The target is Protein yippee-like 3, from Clupeocephala.

Target sequence: MVKLTKAKTFQAYLDSCHRRYSCVHCRAHLANHDDLISKSFQGSQGRAYLFNSVVNVGCGPAEERLLLTGLHAVADIYCENCHTTLGWKYEQAFELSQKYKEGKYIIELSHMIKDNGWD

Starting minibinder sequence: GEAAFVASLRRILAEARRVLEEAERSGDEADDERLFAEIDRLADEIVRSIQERGLAAGLSVEIILLIIKENDELLDRSDELEDRKRARRAARQ

The predicted pose of the binder on its target:
Amino acid sequence: MVKLTKAKTFQAYLDSCHRRYSCVHCRAHLANHDDLISKSFQGSQGRAYLFNSVVNVGCGPAEERLLLTGLHAVADIYCENCHTTLGWKYEQAFELSQKYKEGKYIIELSHMIKDNGWD
Amino acid sequence: GEAAFVASLRRILAEARRVLEEAERSGDEADDERLFAEIDRLADEIVRSIQERGLAAGLSVEIILLIIKENDELLDRSDELEDRKRARRAARQ
């Protein structure tokens, strides 16, 4: 099987330890748990997670928004497979202390499920 | 002031830690669901309180990030426990 020739780690352990988030609507893969930066974010529909990187995600136009932690440029993000809204991407943070968010993605928990490697 | 507000946030965090300890000892699925929901509510209260009152209380960004890190550590422990309990129940069913 072609997939097995590309494996980088112990397939049984890594597969059982890999935890993935997927779109709640269409099950497209969205993020690896290993890319999770923080669980302490809020979106309009509740709790949200900050990820270092995501897959199968498209971005809308960036807009400047004044947040509690300062001015940010953010773009809404959506699932590229089913087009449901997911959250936003931090395009720019103008405060030095907030730069760690630049290029990172927020996905609201209501838009994703845990569907692989969680048990 | 800042010190009083930080103390209030740390009291919420301490309560969430106590609820997590109770969940560690719990064996009943309905109790587990209630306890994990309470942990989530308390963790959300911390984030919401910072968003709503942090500037009025004079919180520095450094202090905000420290509290967020502690909140994330709590949530990591809670999620790991919940996942282990869920896996154990699935194996028994």
């Amino acid at each position: 099987m072609v997939k097995l020739t590309k494996a980088k780690t112990f397939q049984a352990y890594l597969d059982s330890c890999h935890r993935r988030y997927s779109c709640v609507h269409c099950r497209a893969h969205l993020a690896n748990h290993d890319d999770l930066i923080s669980k302490s974010f809020q979106g309009s529909q509740g709790r949200a997670y900050l990820f270092n990187s995501v897959v199968n995600v498209g971005c809308g136009p960036a807009e400047e928004r004044l947040l509690l932690t300062g001015l940010h440029a953010v773009a809404d993000i959506y699932c590229e497979n089913c087009h449901t809204t997911l959250g936003w991407k931090y395009e720019q943070a103008f405060e030095l202390s907030q730069k760690y968010k630049e290029g990172k993605y927020i996905i609201e928990l209501s838009h994703m499920i845990k569907d692989n490697g969680w048990d | 002031g800042e010190a009083a507000f930080v103390a209030s946030l740390r009291r919420i965090l301490a309560e969430a830690r106590r609820v997590l300890e109770e969940a560690e000892r719990s064996g009943d699925e309905a109790d587990d669901e209630r306890l994990f929901a309470e942990i989530d509510r308390l963790a959300d209260e911390i984030v919401r309180s910072i968003q709503e009152r942090g500037l009025a209380a004079g919180l520095s960004v450094e202090i905000i990030l420290l509290i967020i890190k502690e909140n994330d550590e709590l949530l990591d422990r809670s999620d790991e426990l919940e996942d282990r309990k869920r896996a154990r129940r699935a194996a028994r069913q």

Every structure and binding outcome here comes from prediction, with nothing measured in the lab.

Q: The first step is Asp79Thr/Ala87Leu, in the binder's third helix, where Asp79 forms a salt bridge with target Lys39 and Ala87 rests against target Asp119. Would you expect this to destabilise the complex?

A: Yes, the complex is likely destabilised, so the starting sequence remains the working design. The variant has no reliable placement on the target. Losing the charge pair could explain this, as could the bulkier leucine.

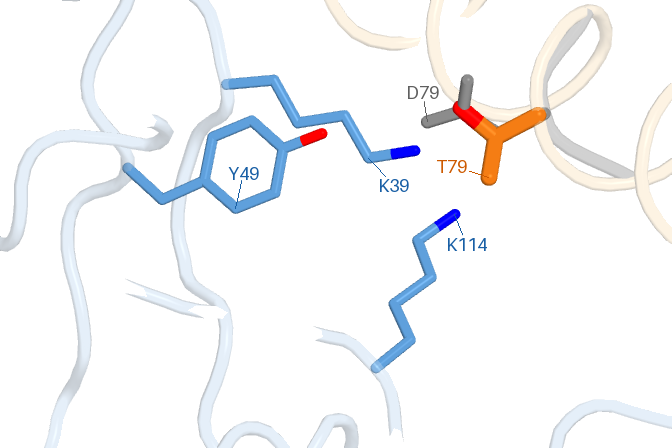
Asp79Thr, laid onto the earlier pose near target Lys39, Tyr49 and Lys114, with the old side chain gray, the new one orange and target residues blue. In every panel, a dashed line is a polar contact in that particular model; the description keeps to bonds found in a majority of the models.

Q: Binder Arg48, in helix 2, has no consistent contact with the target. What happens to predicted affinity with Arg48Phe?

A: It holds about steady, and the change is not kept. The ring only grazes target Gln42, probably burying too little surface to matter.

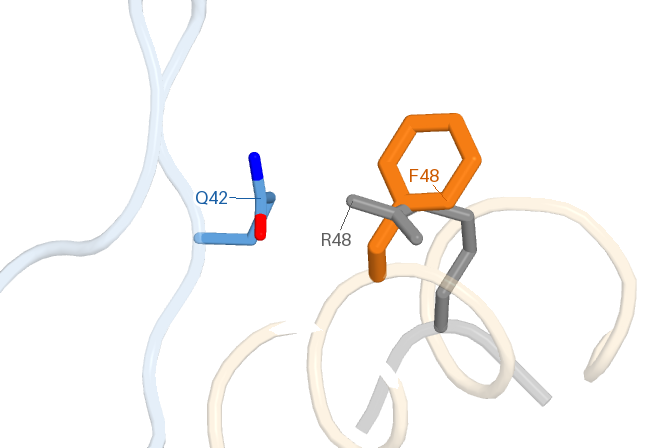
Arg48Phe beside target Gln42.

Q: Binder Asp44 hydrogen-bonds to target Gln42 and touches target Arg47, Leu55 leans on target Leu68, and Asn71 hydrogen-bonds to target Ser40. Does Asp44Asn/Leu55Val/Asn71Gln weaken or strengthen the modelled association?

A: It weakens it, and the variant is dropped. No dependable binding arrangement emerges. Even conservative swaps alter charge and reach, which may upset the hydrogen bonds, but no single change can be blamed.

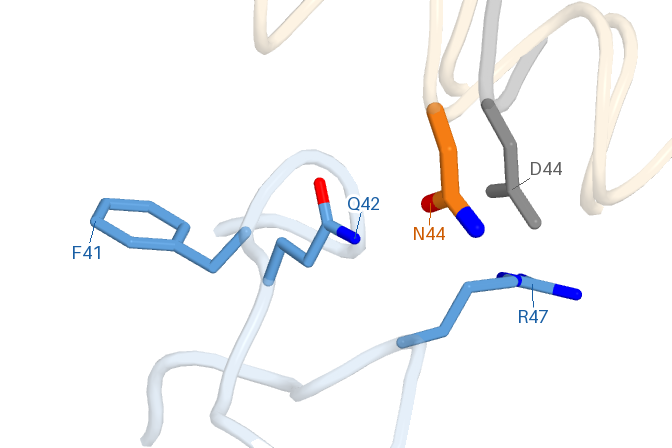
Asp44Asn with target Phe41, Gln42 and Arg47.

Q: Binder Ile64, in helix 3, has no regular partner on the target. Would you expect Ile64Tyr to destabilise the complex?

A: No, the complex is predicted to be greatly stabilised, and this becomes the working design. The tyrosine reaches target Thr69, and binder Asp40 gains packing and a backbone hydrogen bond with target Arg47. Meanwhile, binder Gln51 and Leu65 ease away from target Leu68 and Tyr100. The larger ring may bridge a gap and settle the binder into a better fit.

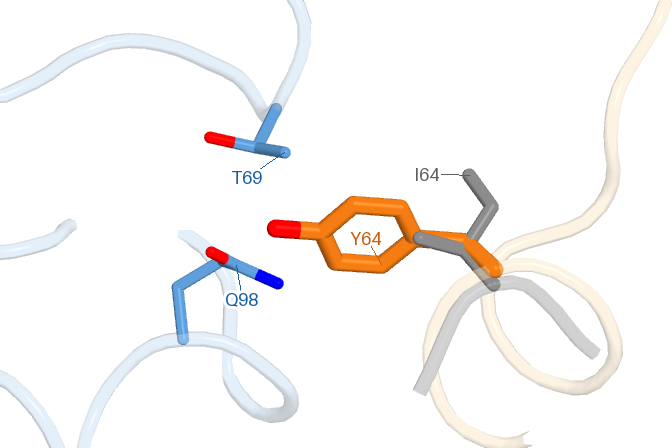
Ile64Tyr near target Thr69 and Gln98.

Q: Binder Asp72 hydrogen-bonds to target Ser38 and Ser40, and to the backbone of target Lys39 and Ser40. Binder Ser78, further along helix 3, makes no lasting contact. What happens to affinity with Asp72Asn/Ser78Thr?

A: Predicted affinity falls sharply, leaving no clear bound position, and neither change is kept. Asp72Asn is the likelier cause: backbone NH groups need acceptors, and asparagine trades one accepting oxygen for a donor while losing the charge.

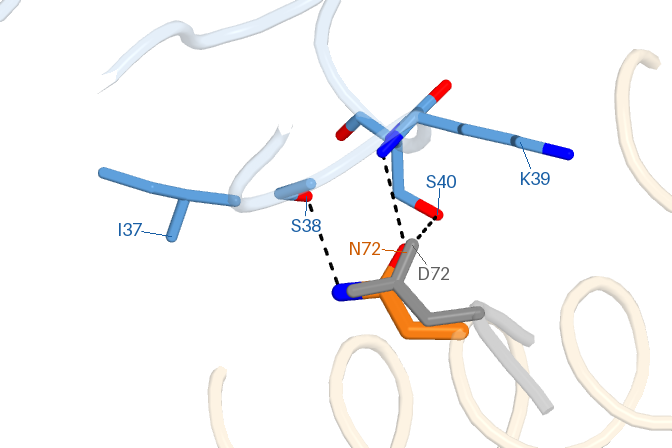
Asp72Asn alongside target Ser38, Lys39 and Ser40.

Q: Binder Leu55, in helix 2, lies against target Leu68. Does Leu55Ile weaken or strengthen the association?

A: It does neither appreciably in the prediction, so leucine stays. Isoleucine meets the same target leucine, while packing against target Arg47 shifts from binder Asp40 to Asp44. The two equally sized hydrophobic residues seem interchangeable here.

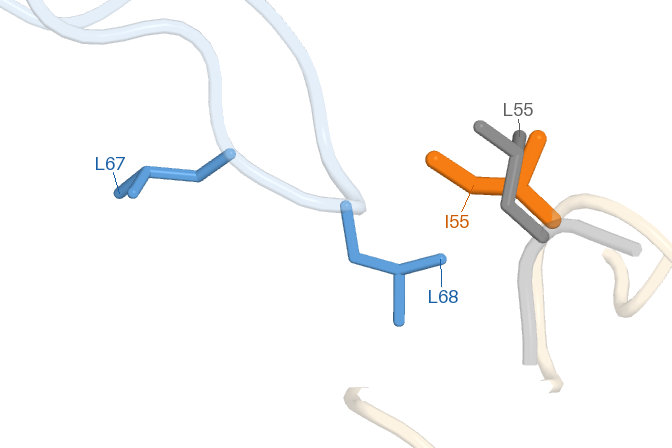
Leu55Ile next to target Leu67 and Leu68.

Q: Binder Asp40 forms a salt bridge with target Arg47. Binder Val47 sits against the target loop of Ser40, Phe41 and Gln42, and binder Leu65 just brushes target Tyr100. Would you expect Asp40Arg/Val47Thr/Leu65His to destabilise the complex?

A: No, it is likely stabilised, and all three changes enter the working design. His65 lies against target Tyr100, Thr47 stays on target Ser40 and Phe41, and Arg40 touches target Arg47 despite their like charges. Binder Asp44, Gln51 and Val61 gain packing with target Gln42, Thr69 and Leu96 respectively, while binder Tyr64 leaves Thr69. The histidine's ring contact and the wider packing may outweigh the lost salt bridge, though the credit cannot be divided.

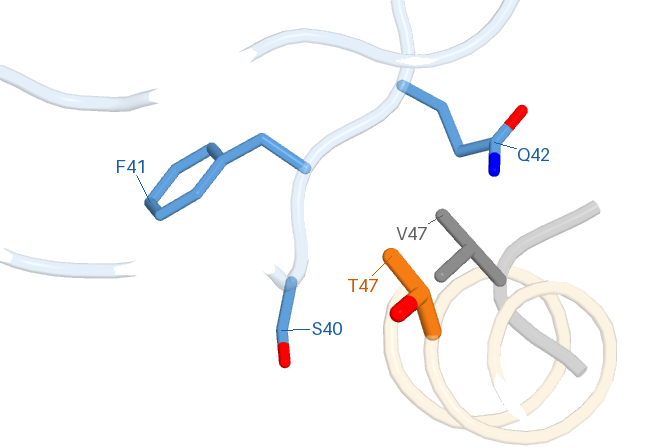
Val47Thr with target Ser40, Phe41 and Gln42.

Q: Binder Asp44 hydrogen-bonds to target Gln42 and pairs with target Arg47. Its helix 2 neighbours Arg48 and Glu52 only skim target Gln42 and Leu68. What happens to affinity with Asp44Val/Arg48His/Glu52Leu?

A: Computed affinity stays roughly level, and the working design is unchanged. Val44 touches target Gln42, His48 hardly reaches it, and Leu52 settles against target Leu68. New hydrophobic contact may offset the lost polar bonds.

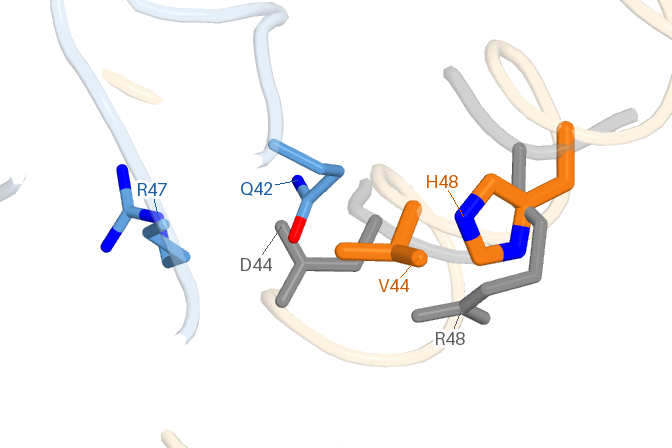
Asp44Val/Arg48His near target Gln42 and Arg47.

Q: Binder Thr47 nestles against target Ser40 and Phe41. Does Thr47Gln weaken or strengthen the modelled association?

A: It weakens it greatly, so threonine stays. The variant finds no convincing fit. Valine and threonine are both accommodated here, which suggests room for a short, branched side chain but too little for glutamine.

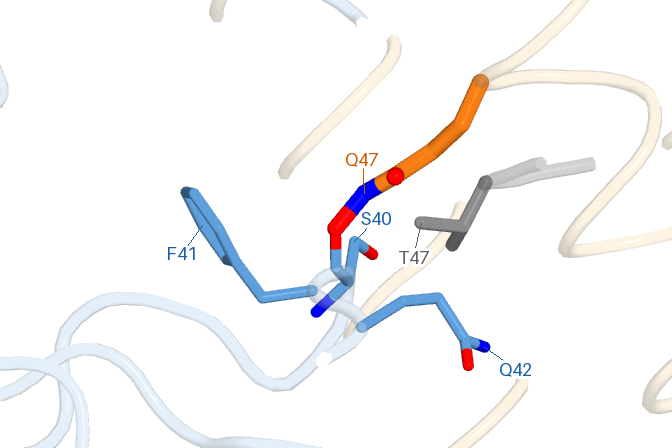
Thr47Gln beside target Ser40, Phe41 and Gln42.

Q: In helix 3, binder Val61 contacts target Leu96 and Ser97, and binder His65 contacts target Tyr100. Would you expect Val61Met/His65Arg to destabilise the complex?

A: Yes, it is likely destabilised, and the pair is set aside. Arg65 still meets target Tyr100, but Met61 makes only glancing contact with target Thr69, Ser97 and Gln98. Among other shifts, binder Tyr64 returns to target Thr69 and loses a hydrogen bond to Tyr100. The longer side chains may seat this region less snugly.

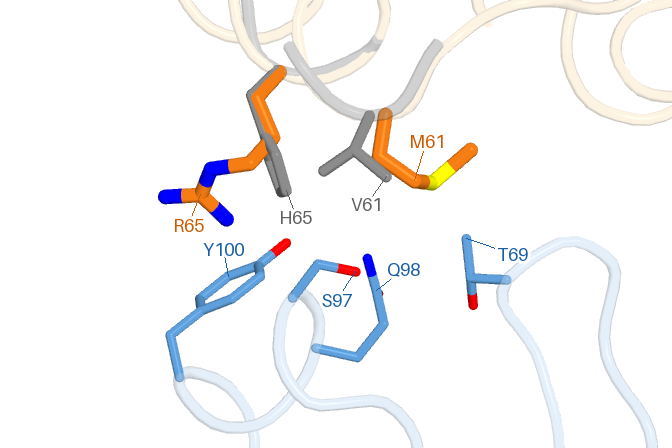
Val61Met/His65Arg near target Thr69, Ser97, Gln98 and Tyr100, with the old binder laid onto the new pose.

Q: Binder Leu55 now only brushes target Leu68 and Glu95. What happens to affinity when Leu55Phe is introduced?

A: Predicted affinity falls, and leucine is retained. The ring does reach target Thr69, so the contacts alone do not explain the loss.

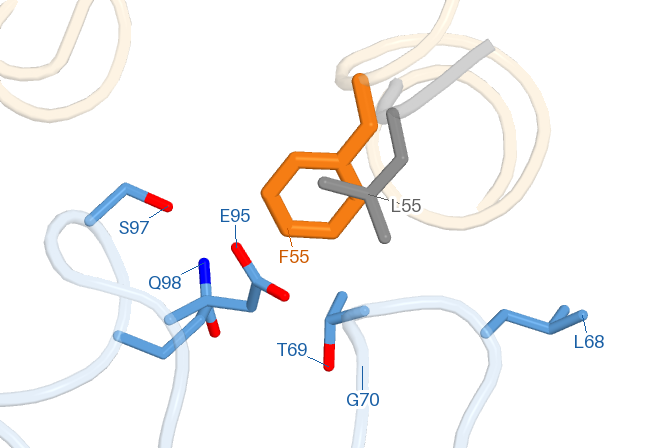
Leu55Phe among target residues including Leu68, Thr69 and Glu95.

Q: Binder Thr47 touches target Ser40 and Phe41, while binder Gln51, a helical turn away, touches target Leu68 and Thr69. Does Thr47Gln/Gln51Ile weaken or strengthen the association?

A: The predicted association is much weaker, with no trustworthy bound structure, and both changes are discarded. Thr47Gln alone has a similar effect, so isoleucine evidently fails to rescue it, but its own influence is unclear.

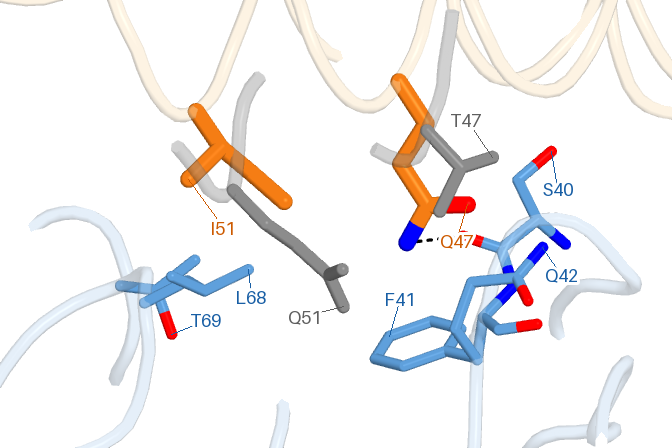
Thr47Gln/Gln51Ile with target Ser40, Phe41, Gln42, Leu68 and Thr69.

Q: Binder His65 rests on target Tyr100, and binder Asp72 hydrogen-bonds along the target loop from Ser38 to Ser40. Would you expect His65Leu/Asp72His to destabilise the complex?

A: Yes, it is likely destabilised severely, and the working design stands. The variant's position on the target is uncertain. Earlier designs tolerate Leu65, so suspicion falls on His72, whose bulky, mostly neutral ring is a poor substitute for a carboxylate.

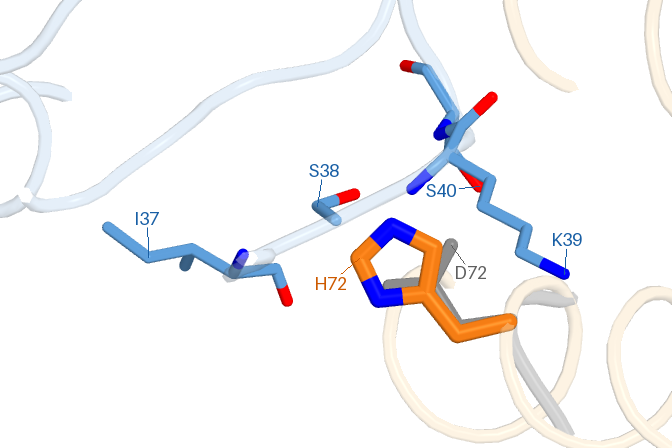
Asp72His, laid onto the earlier pose beside target Ser38, Lys39 and Ser40.

Q: Binder Arg40 lies against the similarly charged target Arg47. Binder Ile12, in helix 1, and Ser49, in helix 2, have no persistent target contacts. What happens to affinity with Ile12Thr/Arg40Asp/Ser49Ala?

A: Affinity is expected to fall, so none is kept. Asp40 restores the salt bridge and the other two remain unengaged, but binder Gln51 and Val61 lose their hold on target Thr69 and Leu96. Changes away from the interface might disturb how the helices fit together, so the aspartate is not necessarily responsible.

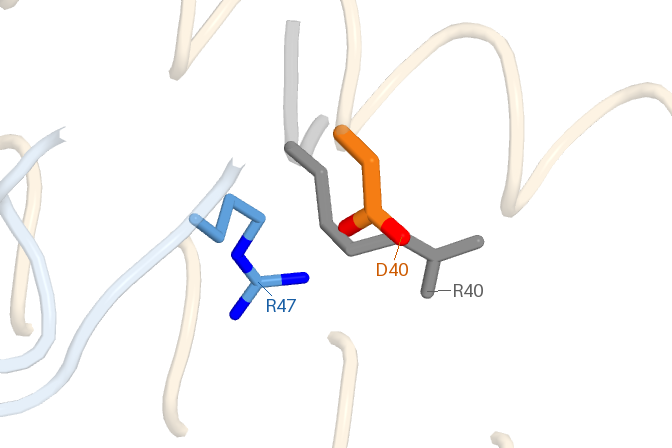
Arg40Asp facing target Arg47.

Q: Binder Asp79, within helix 3, pairs with target Lys39. Does Asp79Pro weaken or strengthen the predicted association?

A: It weakens it drastically, and aspartate stays. No credible docking remains. Proline removes the charge and cannot donate the backbone hydrogen bond a helix needs, so it may also bend the segment carrying binder Asp72 and Asp76.

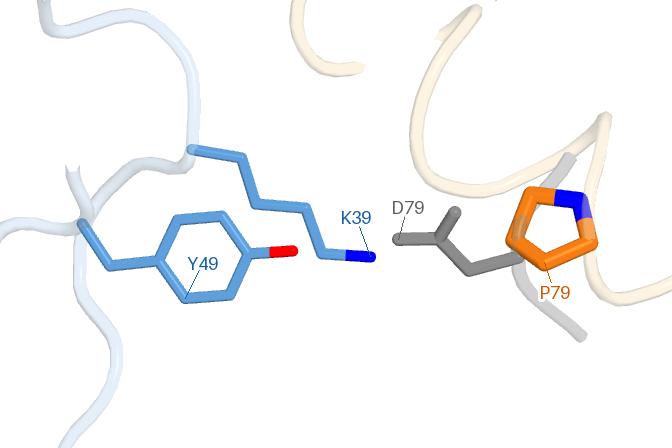
Asp79Pro near target Lys39 and Tyr49.

Q: Binder His65 sits against target Tyr100. Would you expect His65Ile to destabilise the complex?

A: Yes, a large loss of stability is predicted, and histidine is kept. Isoleucine makes no sustained target contact, and binder Asp44, Gln51 and Val61 lose packing too. A side chain branched so near the backbone may be the wrong shape to reach the tyrosine, with effects that spread across the interface.

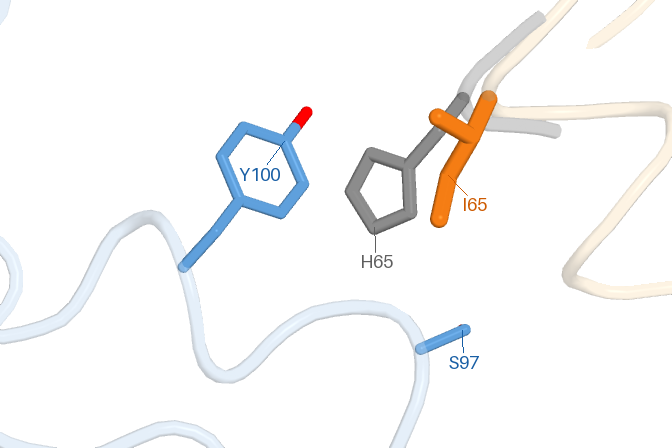
His65Ile with target Ser97 and Tyr100.

Q: Binder Ile68, in helix 3, presses against target Ser40. What happens to affinity with Ile68Ser?

A: Computed affinity falls steeply, and the change is rejected. The binder can no longer be placed with confidence. Serine probably leaves a gap where isoleucine shields the hydrogen bonds around target Ser40 from water.

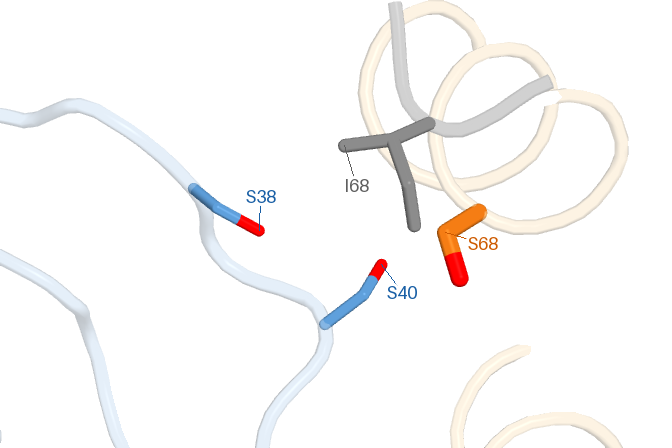
Ile68Ser beside target Ser38 and Ser40.

Q: Binder Val61 touches target Leu96 and Ser97, while binder Ile67 has no stable target contact. Does Val61Pro/Ile67Met weaken or strengthen the association?

A: It is predicted to strengthen it, and both changes join the working design. Pro61 rests on target Ser97, and Met67 remains without a regular partner. Binder Gln51 gains a hydrogen bond to the backbone of target Ser40 and binder Glu52 meets target Leu68, though binder Asp44 loses packing with target Gln42. Proline may suit this spot early in helix 3, where a backbone NH is less needed, or methionine may adjust the binder's core.

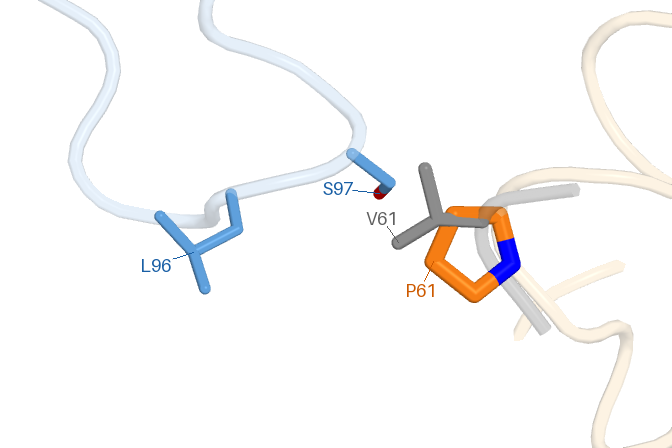
Val61Pro next to target Leu96 and Ser97.

Q: Binder Arg40 still adjoins target Arg47. Binder His65 touches target Tyr100 and now hydrogen-bonds to the backbone of target Ser97. Would you expect Arg40Glu/His65Arg to destabilise the complex?

A: Yes, it is likely destabilised, and the pair is not adopted. Glu40 forms a salt bridge with target Arg47 and Arg65 keeps contact with target Tyr100. However, the bond to Ser97 disappears, as does binder Gln51's bond to target Ser40. These losses may outweigh the new charge pair.

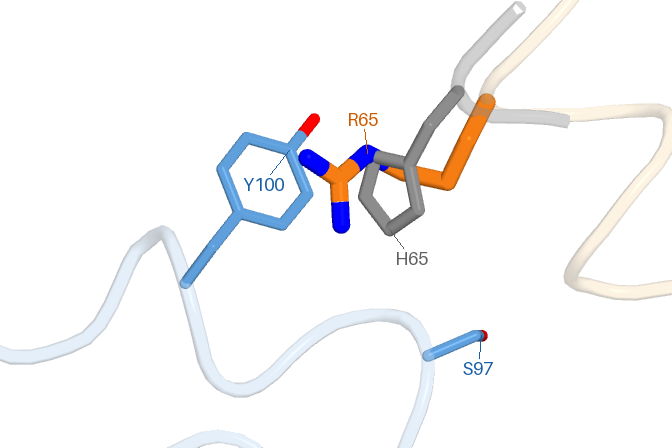
His65Arg near target Ser97 and Tyr100.

The best design overall carries Asp40Arg/Val47Thr/Val61Pro/Ile64Tyr/Leu65His/Ile67Met. It is predicted to bind far better than the start, with a confidently modelled interface.

Final sequence: GEAAFVASLRRILAEARRVLEEAERSGDEADDERLFAEIRRLADEITRSIQERGLAAGLSPEIYHLMIKENDELLDRSDELEDRKRARRAARQ

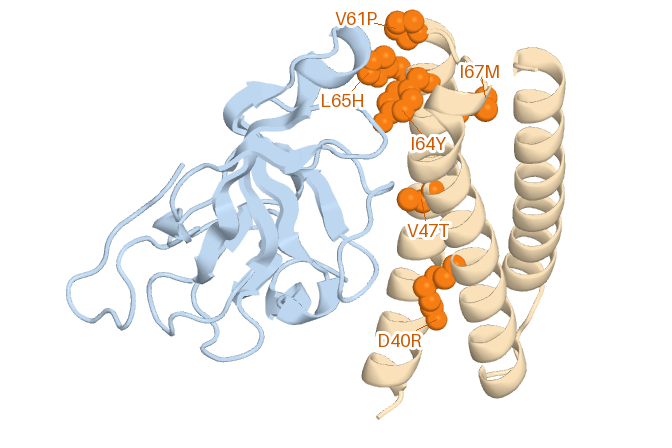
The whole final complex, with the target pale blue, the binder pale orange and side chains that differ from the start as orange spheres.

The predictions favor a binder that fits closely around the target loop from Ser38 to Gln42. On the binder, that means Asp72 and Asn71 for hydrogen bonds, a substantial hydrophobic residue such as Ile68, and a compact threonine or valine at position 47. Acidic residues complement the target's positive charges: binder Asp76 and Asp79 meet target Lys39, and binder Asp83 meets target Lys114. A salt bridge from binder position 40 to target Arg47 appears optional.

Near target Ser97 and Tyr100, the predictions favor rings on the binder, with Tyr64 and His65 each supported by a single-change comparison. Binder position 61 seems to suit a compact valine or proline, though that evidence comes from combined changes.

The changes to avoid in the binder are glutamine at 47, phenylalanine at 55, isoleucine at 65, serine at 68 and proline at 79. Replacing Asp72 or placing arginine at 65 also looks unfavorable, although neither is tested alone.